# Reshaping a minibinder against a Ceriporiopsis G domain protein

The target is a G domain-containing protein from Ceriporiopsis subvermispora.

Target sequence: MQQQRIVGVMGIEGAGKSSLVKLLSDDESIEIGHDLSSRSTRTCPSLPFEVDGQMVALVDTYGIDGSREESERLVVKRIETCFRTAEKEGSQRAGLLWLHDISRDGPHMITDDTVKSLADLCATPDLHRLRIVTTRWESVPQVMALESEAQLRSGSFKQLLDAGAQMERHYGTLDSGRQILSRLLKDN

Starting minibinder: SREAILREQIAEAESVLRVYRALENGMSAAELIALGAIPYNLSPSQVRRLKRIYPELKRALREVLAQ

In silico complex, binder last:
């Protein structure tokens, strides 16, 4: 019997988490616009869907409030609770997606504690099961998005990348989302 | 090629900046929409950033052509 894989989805509020989850899971009950109140009455994981012959579910929760330092810790704790519940039902952790709107400044507060918390959440000693997923590529000229990507690699996300994370582009299509998950699952 | 990529990026930056310079010079958004010219809704800070990127792209192309 093939076990279900679970992947956590996080990022600053407005980065497109609900859109990605809805697109991949085909769950029409998910509301676009990042209103988490409608999701608070539902099961923690998304409806499962198939990627490369594997059943996958996404764990989605509140967006990180970048103005509140404790917000990230609370989001990590909520994802961990969902992971542990799903593991009791036979699911296996497969990693994390950290969504980032390419038009927005990168996070300022990534620390060694951040790296450790995310690695613990992935159940790995490093971040090789973390994907930084850049979104909203259509919202700005490509030349600006490419420059932002380079600055994120050398700056805001450098510490995550140094710990083994990889940055990937999401174009808002089913194909780009499925390929990101496919590549993540191959690293498992 | 890197030259071809830089030339495409320079062309894009020029096209977008031409729109925002027209807005700065008093052309209405409605006139620009009627001309099919507005592809994005950039903030003032994003426009400033594009104005910074543009000369950097031209410098990079000059370096490639000097090799």

All structures here are computed, and the effects on binding are estimates that no experiment has tested.

## Trial 1: Y40M, L42N, R49Y

With Y40M, L42N and R49Y, predicted affinity falls sharply, and the starting design remains the current lead. Binder loop residue Tyr40 normally covers target Ser139, Val140 and Pro141, with Leu42 also against Pro141. Arg49, on the binder's third helix, hydrogen-bonds to target Ser148 and the Met144 backbone and forms a salt bridge with Glu147. The variant cannot be placed reliably, perhaps because it gives up a ring, a hydrophobic contact and a charge together.

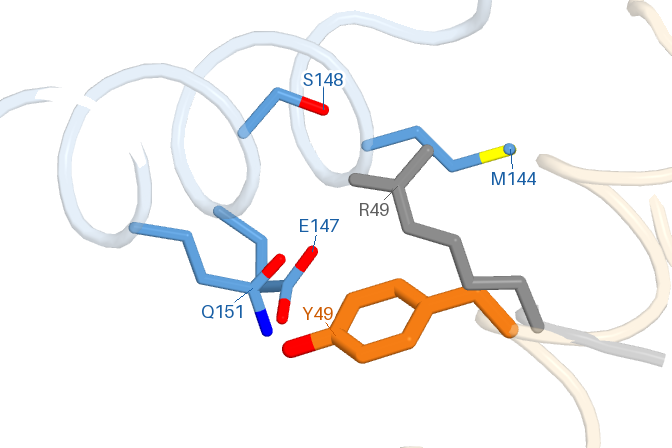
R49Y overlaid on the earlier pose near Met144, Glu147, Ser148 and Gln151, with the old side chain gray, the new one orange and target residues blue. In every panel, a dashed line is a polar contact in that particular model; the text follows the consensus of the predictions, so the two can differ.

## Trial 2: Q9V, L50K

The Q9V, L50K variant is likely a far looser binder than the current lead. Gln9, on the binder's first helix, lies against target Val143, and Leu50, on the third, against Met144. No dependable binding geometry emerges. I suspect the lysine, which brings a charge to a greasy methionine, though the shorter valine could also contribute.

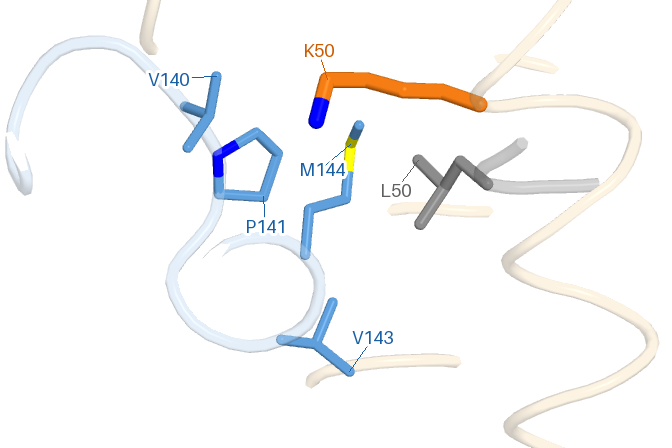
L50K overlaid on the earlier pose near target Pro141, Val143 and Met144.

## Trial 3: E12I, Y40F, L57M

For E12I, Y40F and L57M, modeled affinity is lower. Binder Phe40 keeps the tyrosine's contacts, and Met57, on the third helix, still meets target Val143. The conspicuous change is on the first helix: Glu12 hydrogen-bonds to the backbone of target Gln142 and Val143, which isoleucine cannot do, and Ile12 only grazes Pro141. Binder Gln9 and Val16 also lose contact, suggesting that the glutamate anchors this helix. Binder Ile53 picks up Val143, but Glu56 ends up near the like-charged target Glu147.

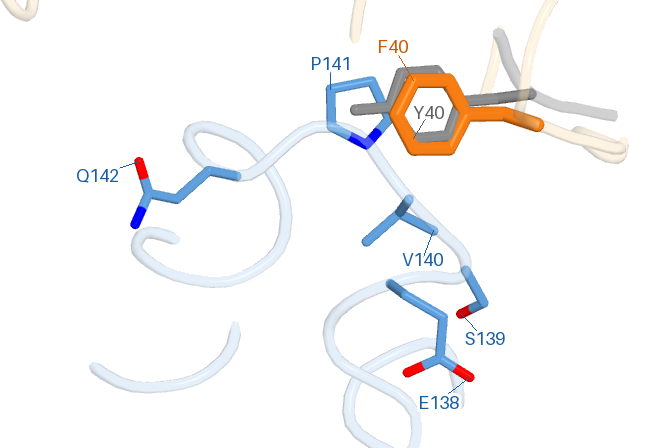
Y40F beside target Ser139, Val140 and Pro141.

## Trial 4: Y40L, L42I

The Y40L, L42I mutant looks like a long step backward in the predictions. Both binder loop residues stay hydrophobic, yet the complex has no trustworthy arrangement. The target's Ser139 to Pro141 stretch may need a particular shape, since a flat ring stacks well against proline and leucine offers no such face.

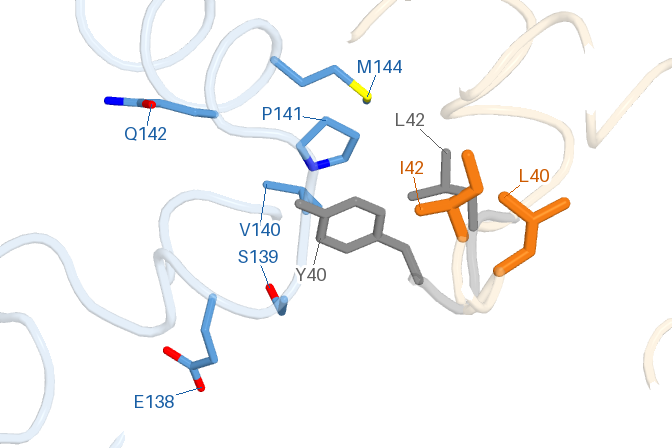
Y40L and L42I overlaid on the earlier pose near target Ser139, Val140 and Pro141.

## Trial 5: R18A, E56R

Binding after R18A and E56R is predicted to be stronger, and both replacements enter the current lead. Binder position 18, on the first helix, makes no stable contact before or after. On the third helix, Arg56 now forms a salt bridge with target Glu147, while binder Arg52 gives up its own and Leu42 gains contact with Val140. Turning an acid near Glu147 into a base is the plausible cause, although R18A is not tested separately.

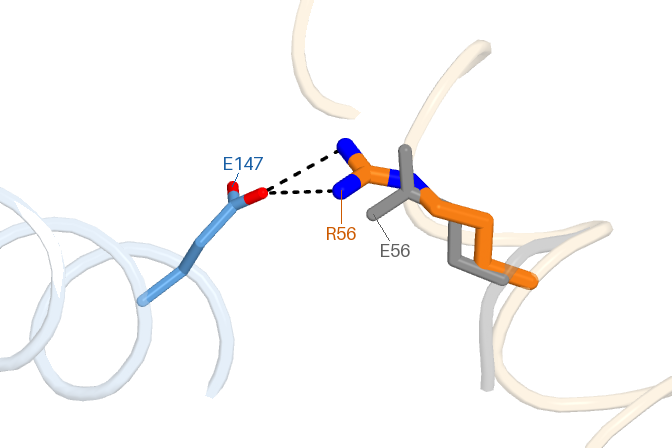
E56R beside target Glu147.

## Trial 6: E12A, L57M

In terms of computed binding, E12A with L57M is a major setback. Binder Met57 retains the contact with target Val143. Ala12, however, loses the glutamate's packing against Pro141 and Gln142 and its backbone hydrogen bonds, which again points to position 12 as an anchor.

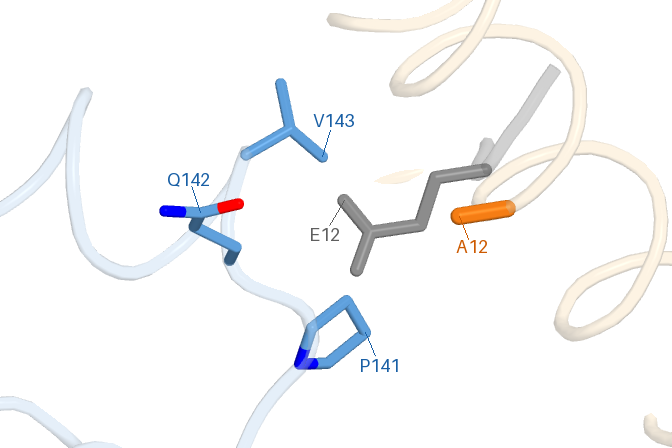
E12A beside target Pro141, Gln142 and Val143.

## Trial 7: V16A, A29N, R49F

As a result of V16A, A29N and R49F, much of the predicted affinity is lost. Binder Ala16 still touches target Pro141, and position 29, on the second helix, stays out of the interface. Phe49 rests against target Met144 and Glu147 but cannot make the arginine's salt bridge or its hydrogen bond to Ser148. That is a visible cost, but it need not be the cause.

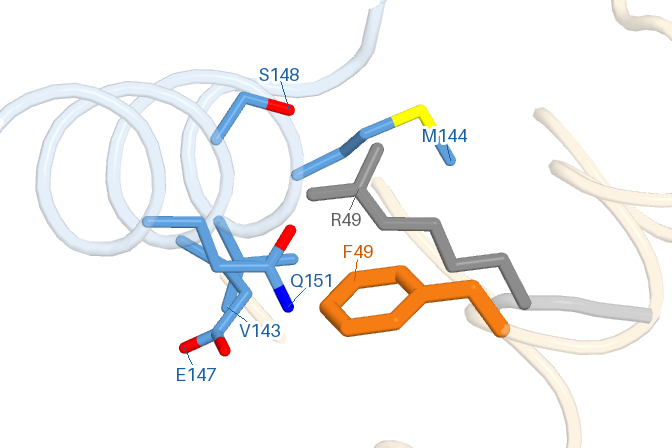
R49F beside target Met144, Glu147 and Ser148.

## Trial 8: Y40P, L50F

The Y40P, L50F variant is expected to bind much more loosely, and its placement is uncertain. Proline removes the binder's aromatic cover over target Ser139 to Pro141 and constrains the loop backbone. Phenylalanine may also be too bulky where Leu50 meets target Met144.

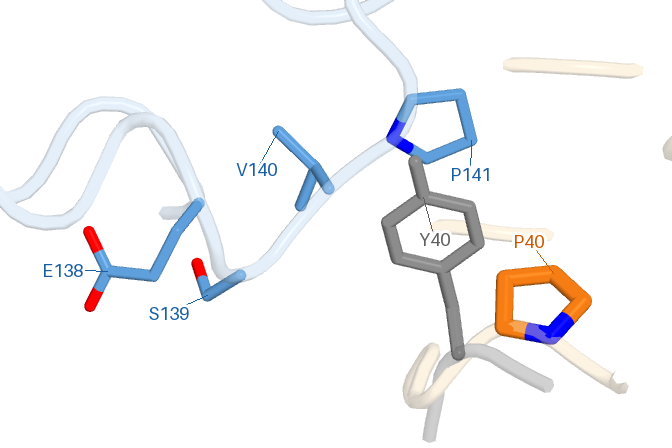
Y40P beside target Ser139, Val140 and Pro141.

## Trial 9: L50V, I53M, L57M

With L50V, I53M and L57M, modeled affinity is far below the current lead's. Binder Met53 keeps the isoleucine's contacts with target Met144 and Glu147 and adds Val143, which Met57 also touches. The shorter Val50 hardly reaches Met144. Lost packing there may outweigh the added contact, and valine is also a poorer helix former than leucine.

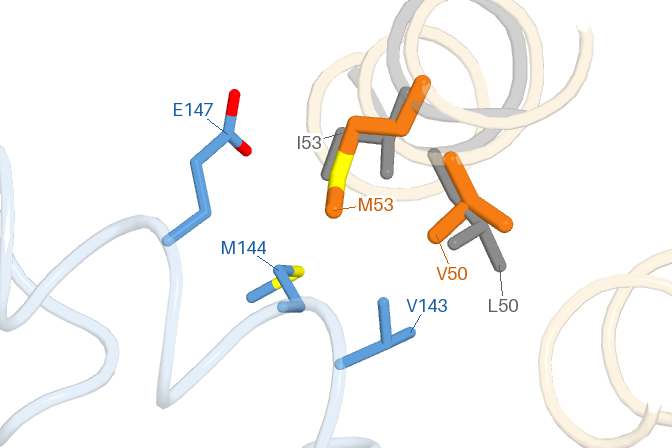
I53M and L50V beside target Val143, Met144 and Glu147.

## Trial 10: L42V, R56H

The L42V, R56H mutant looks much worse by prediction, with no convincing docked structure. Valine shortens the binder side chain that meets target Val140 and Pro141. Histidine, shorter than arginine and mostly neutral, is unlikely to sustain the salt bridge to target Glu147.

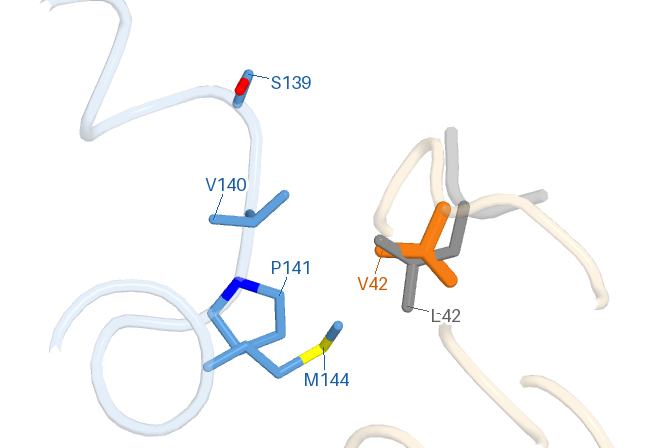
L42V overlaid on the earlier pose near target Val140 and Pro141.

## Trial 11: V16A, L23Q, R49F

Computed binding after V16A, L23Q and R49F is stronger, and all three join the current lead. Binder Ala16 keeps target Pro141, while position 23, on the first helix, has no lasting contact either way. Phe49 trades the arginine's polar bonds for packing against target Glu147 and Gln151.

Trial 7 shares V16A and R49F, so the opposite outcomes trace to having L23Q in place of A29N. Neither position contacts the target, and the contacts do not explain the reversal. An indirect effect on the binder's fold is possible.

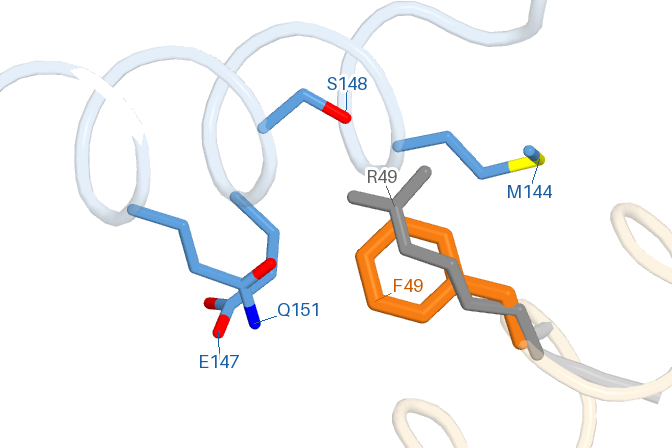
R49F beside target Glu147 and Gln151.

## Trial 12: Y40R, L50R

For predicted binding, Y40R with L50R is a large step backward, and the binder finds no reliable position. Both replacements put charge against largely nonpolar target surface, Val140 and Pro141 for the first and Met144 for the second. Burying charges without partners is probably costly.

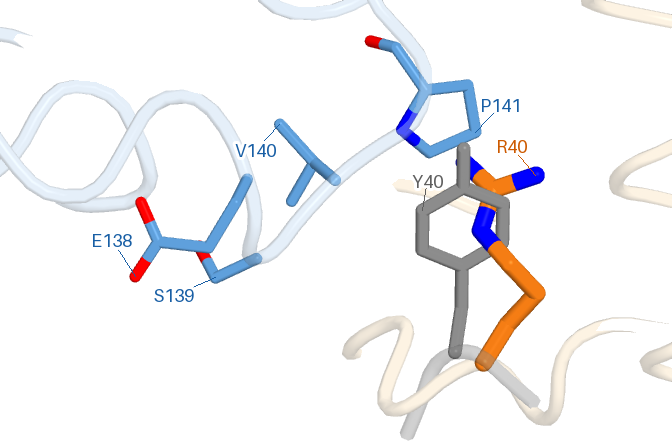
Y40R overlaid on the earlier pose near target Ser139, Val140 and Pro141.

## Trial 13: Q9M, Q46S, I53V

Q9M, Q46S and I53V together bring a steep loss of predicted affinity and leave the binding mode unresolved. On the binder's third helix, Gln46 and Ile53 both flank target Met144, so shortening them probably leaves it poorly enclosed. The effect of Met9, replacing the glutamine against target Val143, cannot be separated out.

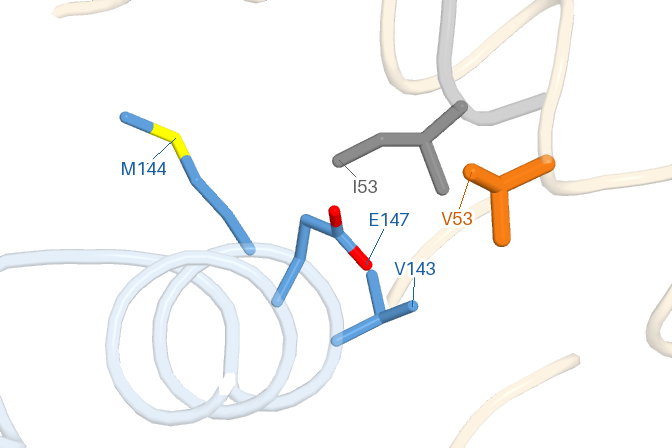
I53V beside target Val143, Met144 and Glu147.

## Trial 14: A16S, P55G

The A16S, P55G variant is likely a tighter binder and becomes the current lead. Binder Ser16 touches target Pro141 as alanine does, and position 55 remains out of contact, so the contacts offer no clear explanation. Removing a proline from the third helix might relieve strain near binder Ile53 and Arg56.

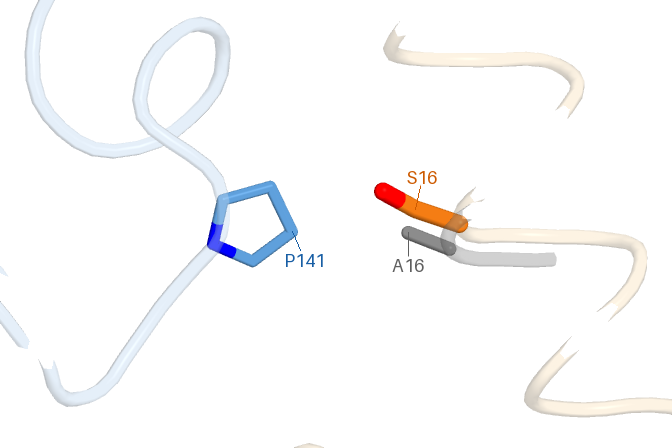
A16S beside target Pro141.

## Trial 15: S16R, L42I

With S16R and L42I, expected affinity is much lower, and no credible complex forms in the model. Valine, alanine and serine all fit at binder position 16 against target Pro141, so arginine may simply be too large. Binder Leu42 now only brushes Val140, Pro141 and Met144, but L42I also appears in trial 4 and could share the blame.

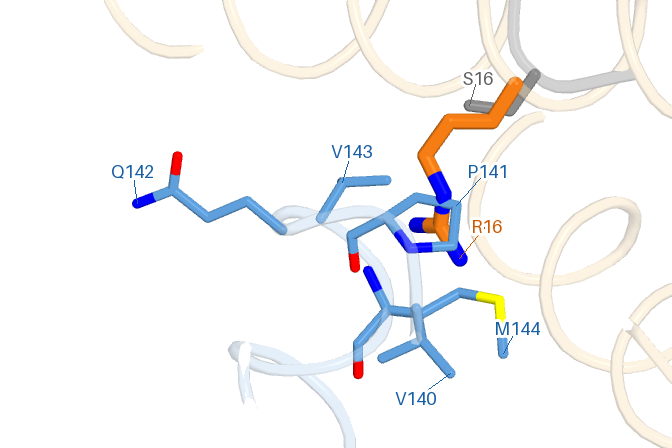
S16R overlaid on the earlier pose near target Pro141, Gln142 and Val143.

## Trial 16: A29N, F49M, L57Y

The A29N, F49M, L57Y mutant looks like a step backward in modeled binding. In the current lead, binder Phe49 spans target Met144, Glu147, Ser148 and Gln151, whereas the slimmer Met49 misses Gln151. Tyr57 meets target Val143 more fully than leucine does, without rescuing the variant. Asn29 makes no contact, but its presence in trial 7 also makes it suspect.

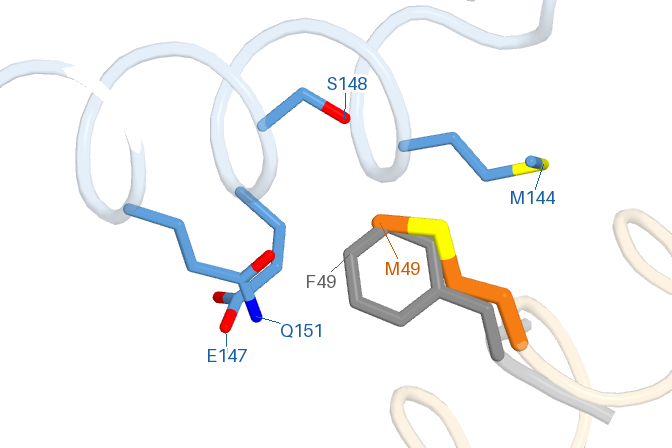
F49M beside target Met144, Glu147, Ser148 and Gln151.

## Trial 17: E12N, L42Y

Binding after E12N and L42Y is predicted to be weaker. Binder Asn12 preserves the hydrogen bonds to the target's Gln142 and Val143 backbone but loses the packing against Pro141 and Gln142. Tyr42 settles against Pro141, evidently without tipping the balance. Glutamate's length may therefore matter alongside its hydrogen bonding.

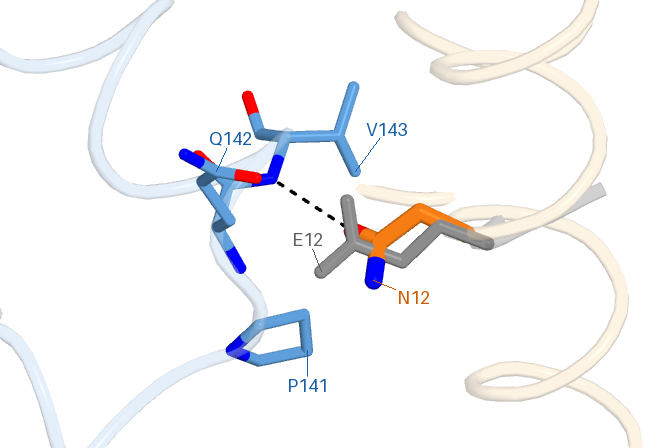
E12N beside target Pro141, Gln142 and Val143.

## The resulting design

The best design comes from trial 14. It carries V16S, R18A, L23Q, R49F, P55G and E56R, has a confidently modeled interface, and is predicted to bind far better than the start.

Final sequence: SREAILREQIAEAESSLAVYRAQENGMSAAELIALGAIPYNLSPSQVRFLKRIYGRLKRALREVLAQ

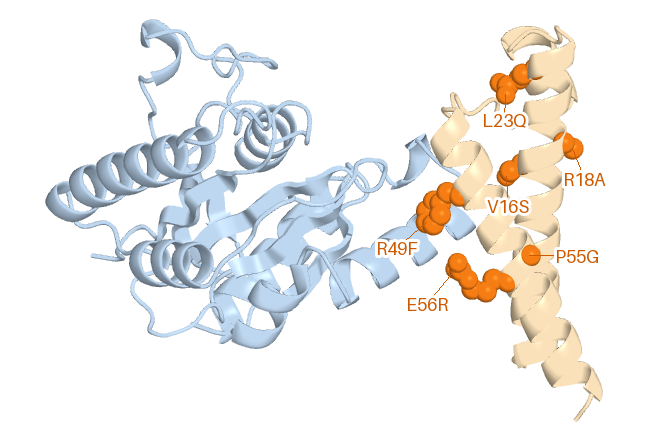
The final complex, with the target pale blue, the binder pale orange and side chains that differ from the start as orange spheres.

## What this target wants

The predictions favor a binder that wraps the target's Ser139 to Gln151 segment, although most positions are tested only in combination. Binder position 12 needs a side chain like glutamate, able to accept hydrogen bonds from the Gln142 and Val143 backbone while reaching Pro141. Position 40 favors an aromatic ring over Ser139 to Pro141, position 16 a small residue, and position 42 its original leucine.

Binder Gln9 sits against target Val143, and Gln46, Leu50 and Ile53 enclose Met144. Phe49 extends the packing to Gln151, though its benefit depends on the surrounding sequence, and Arg56 supplies a positive partner for Glu147.

The models argue against charges at positions 40 and 50, shorter side chains around Met144, a bulky residue at 16, and removing the hydrogen bonds at 12. Residues outside the interface also deserve attention, since they can reverse a predicted outcome.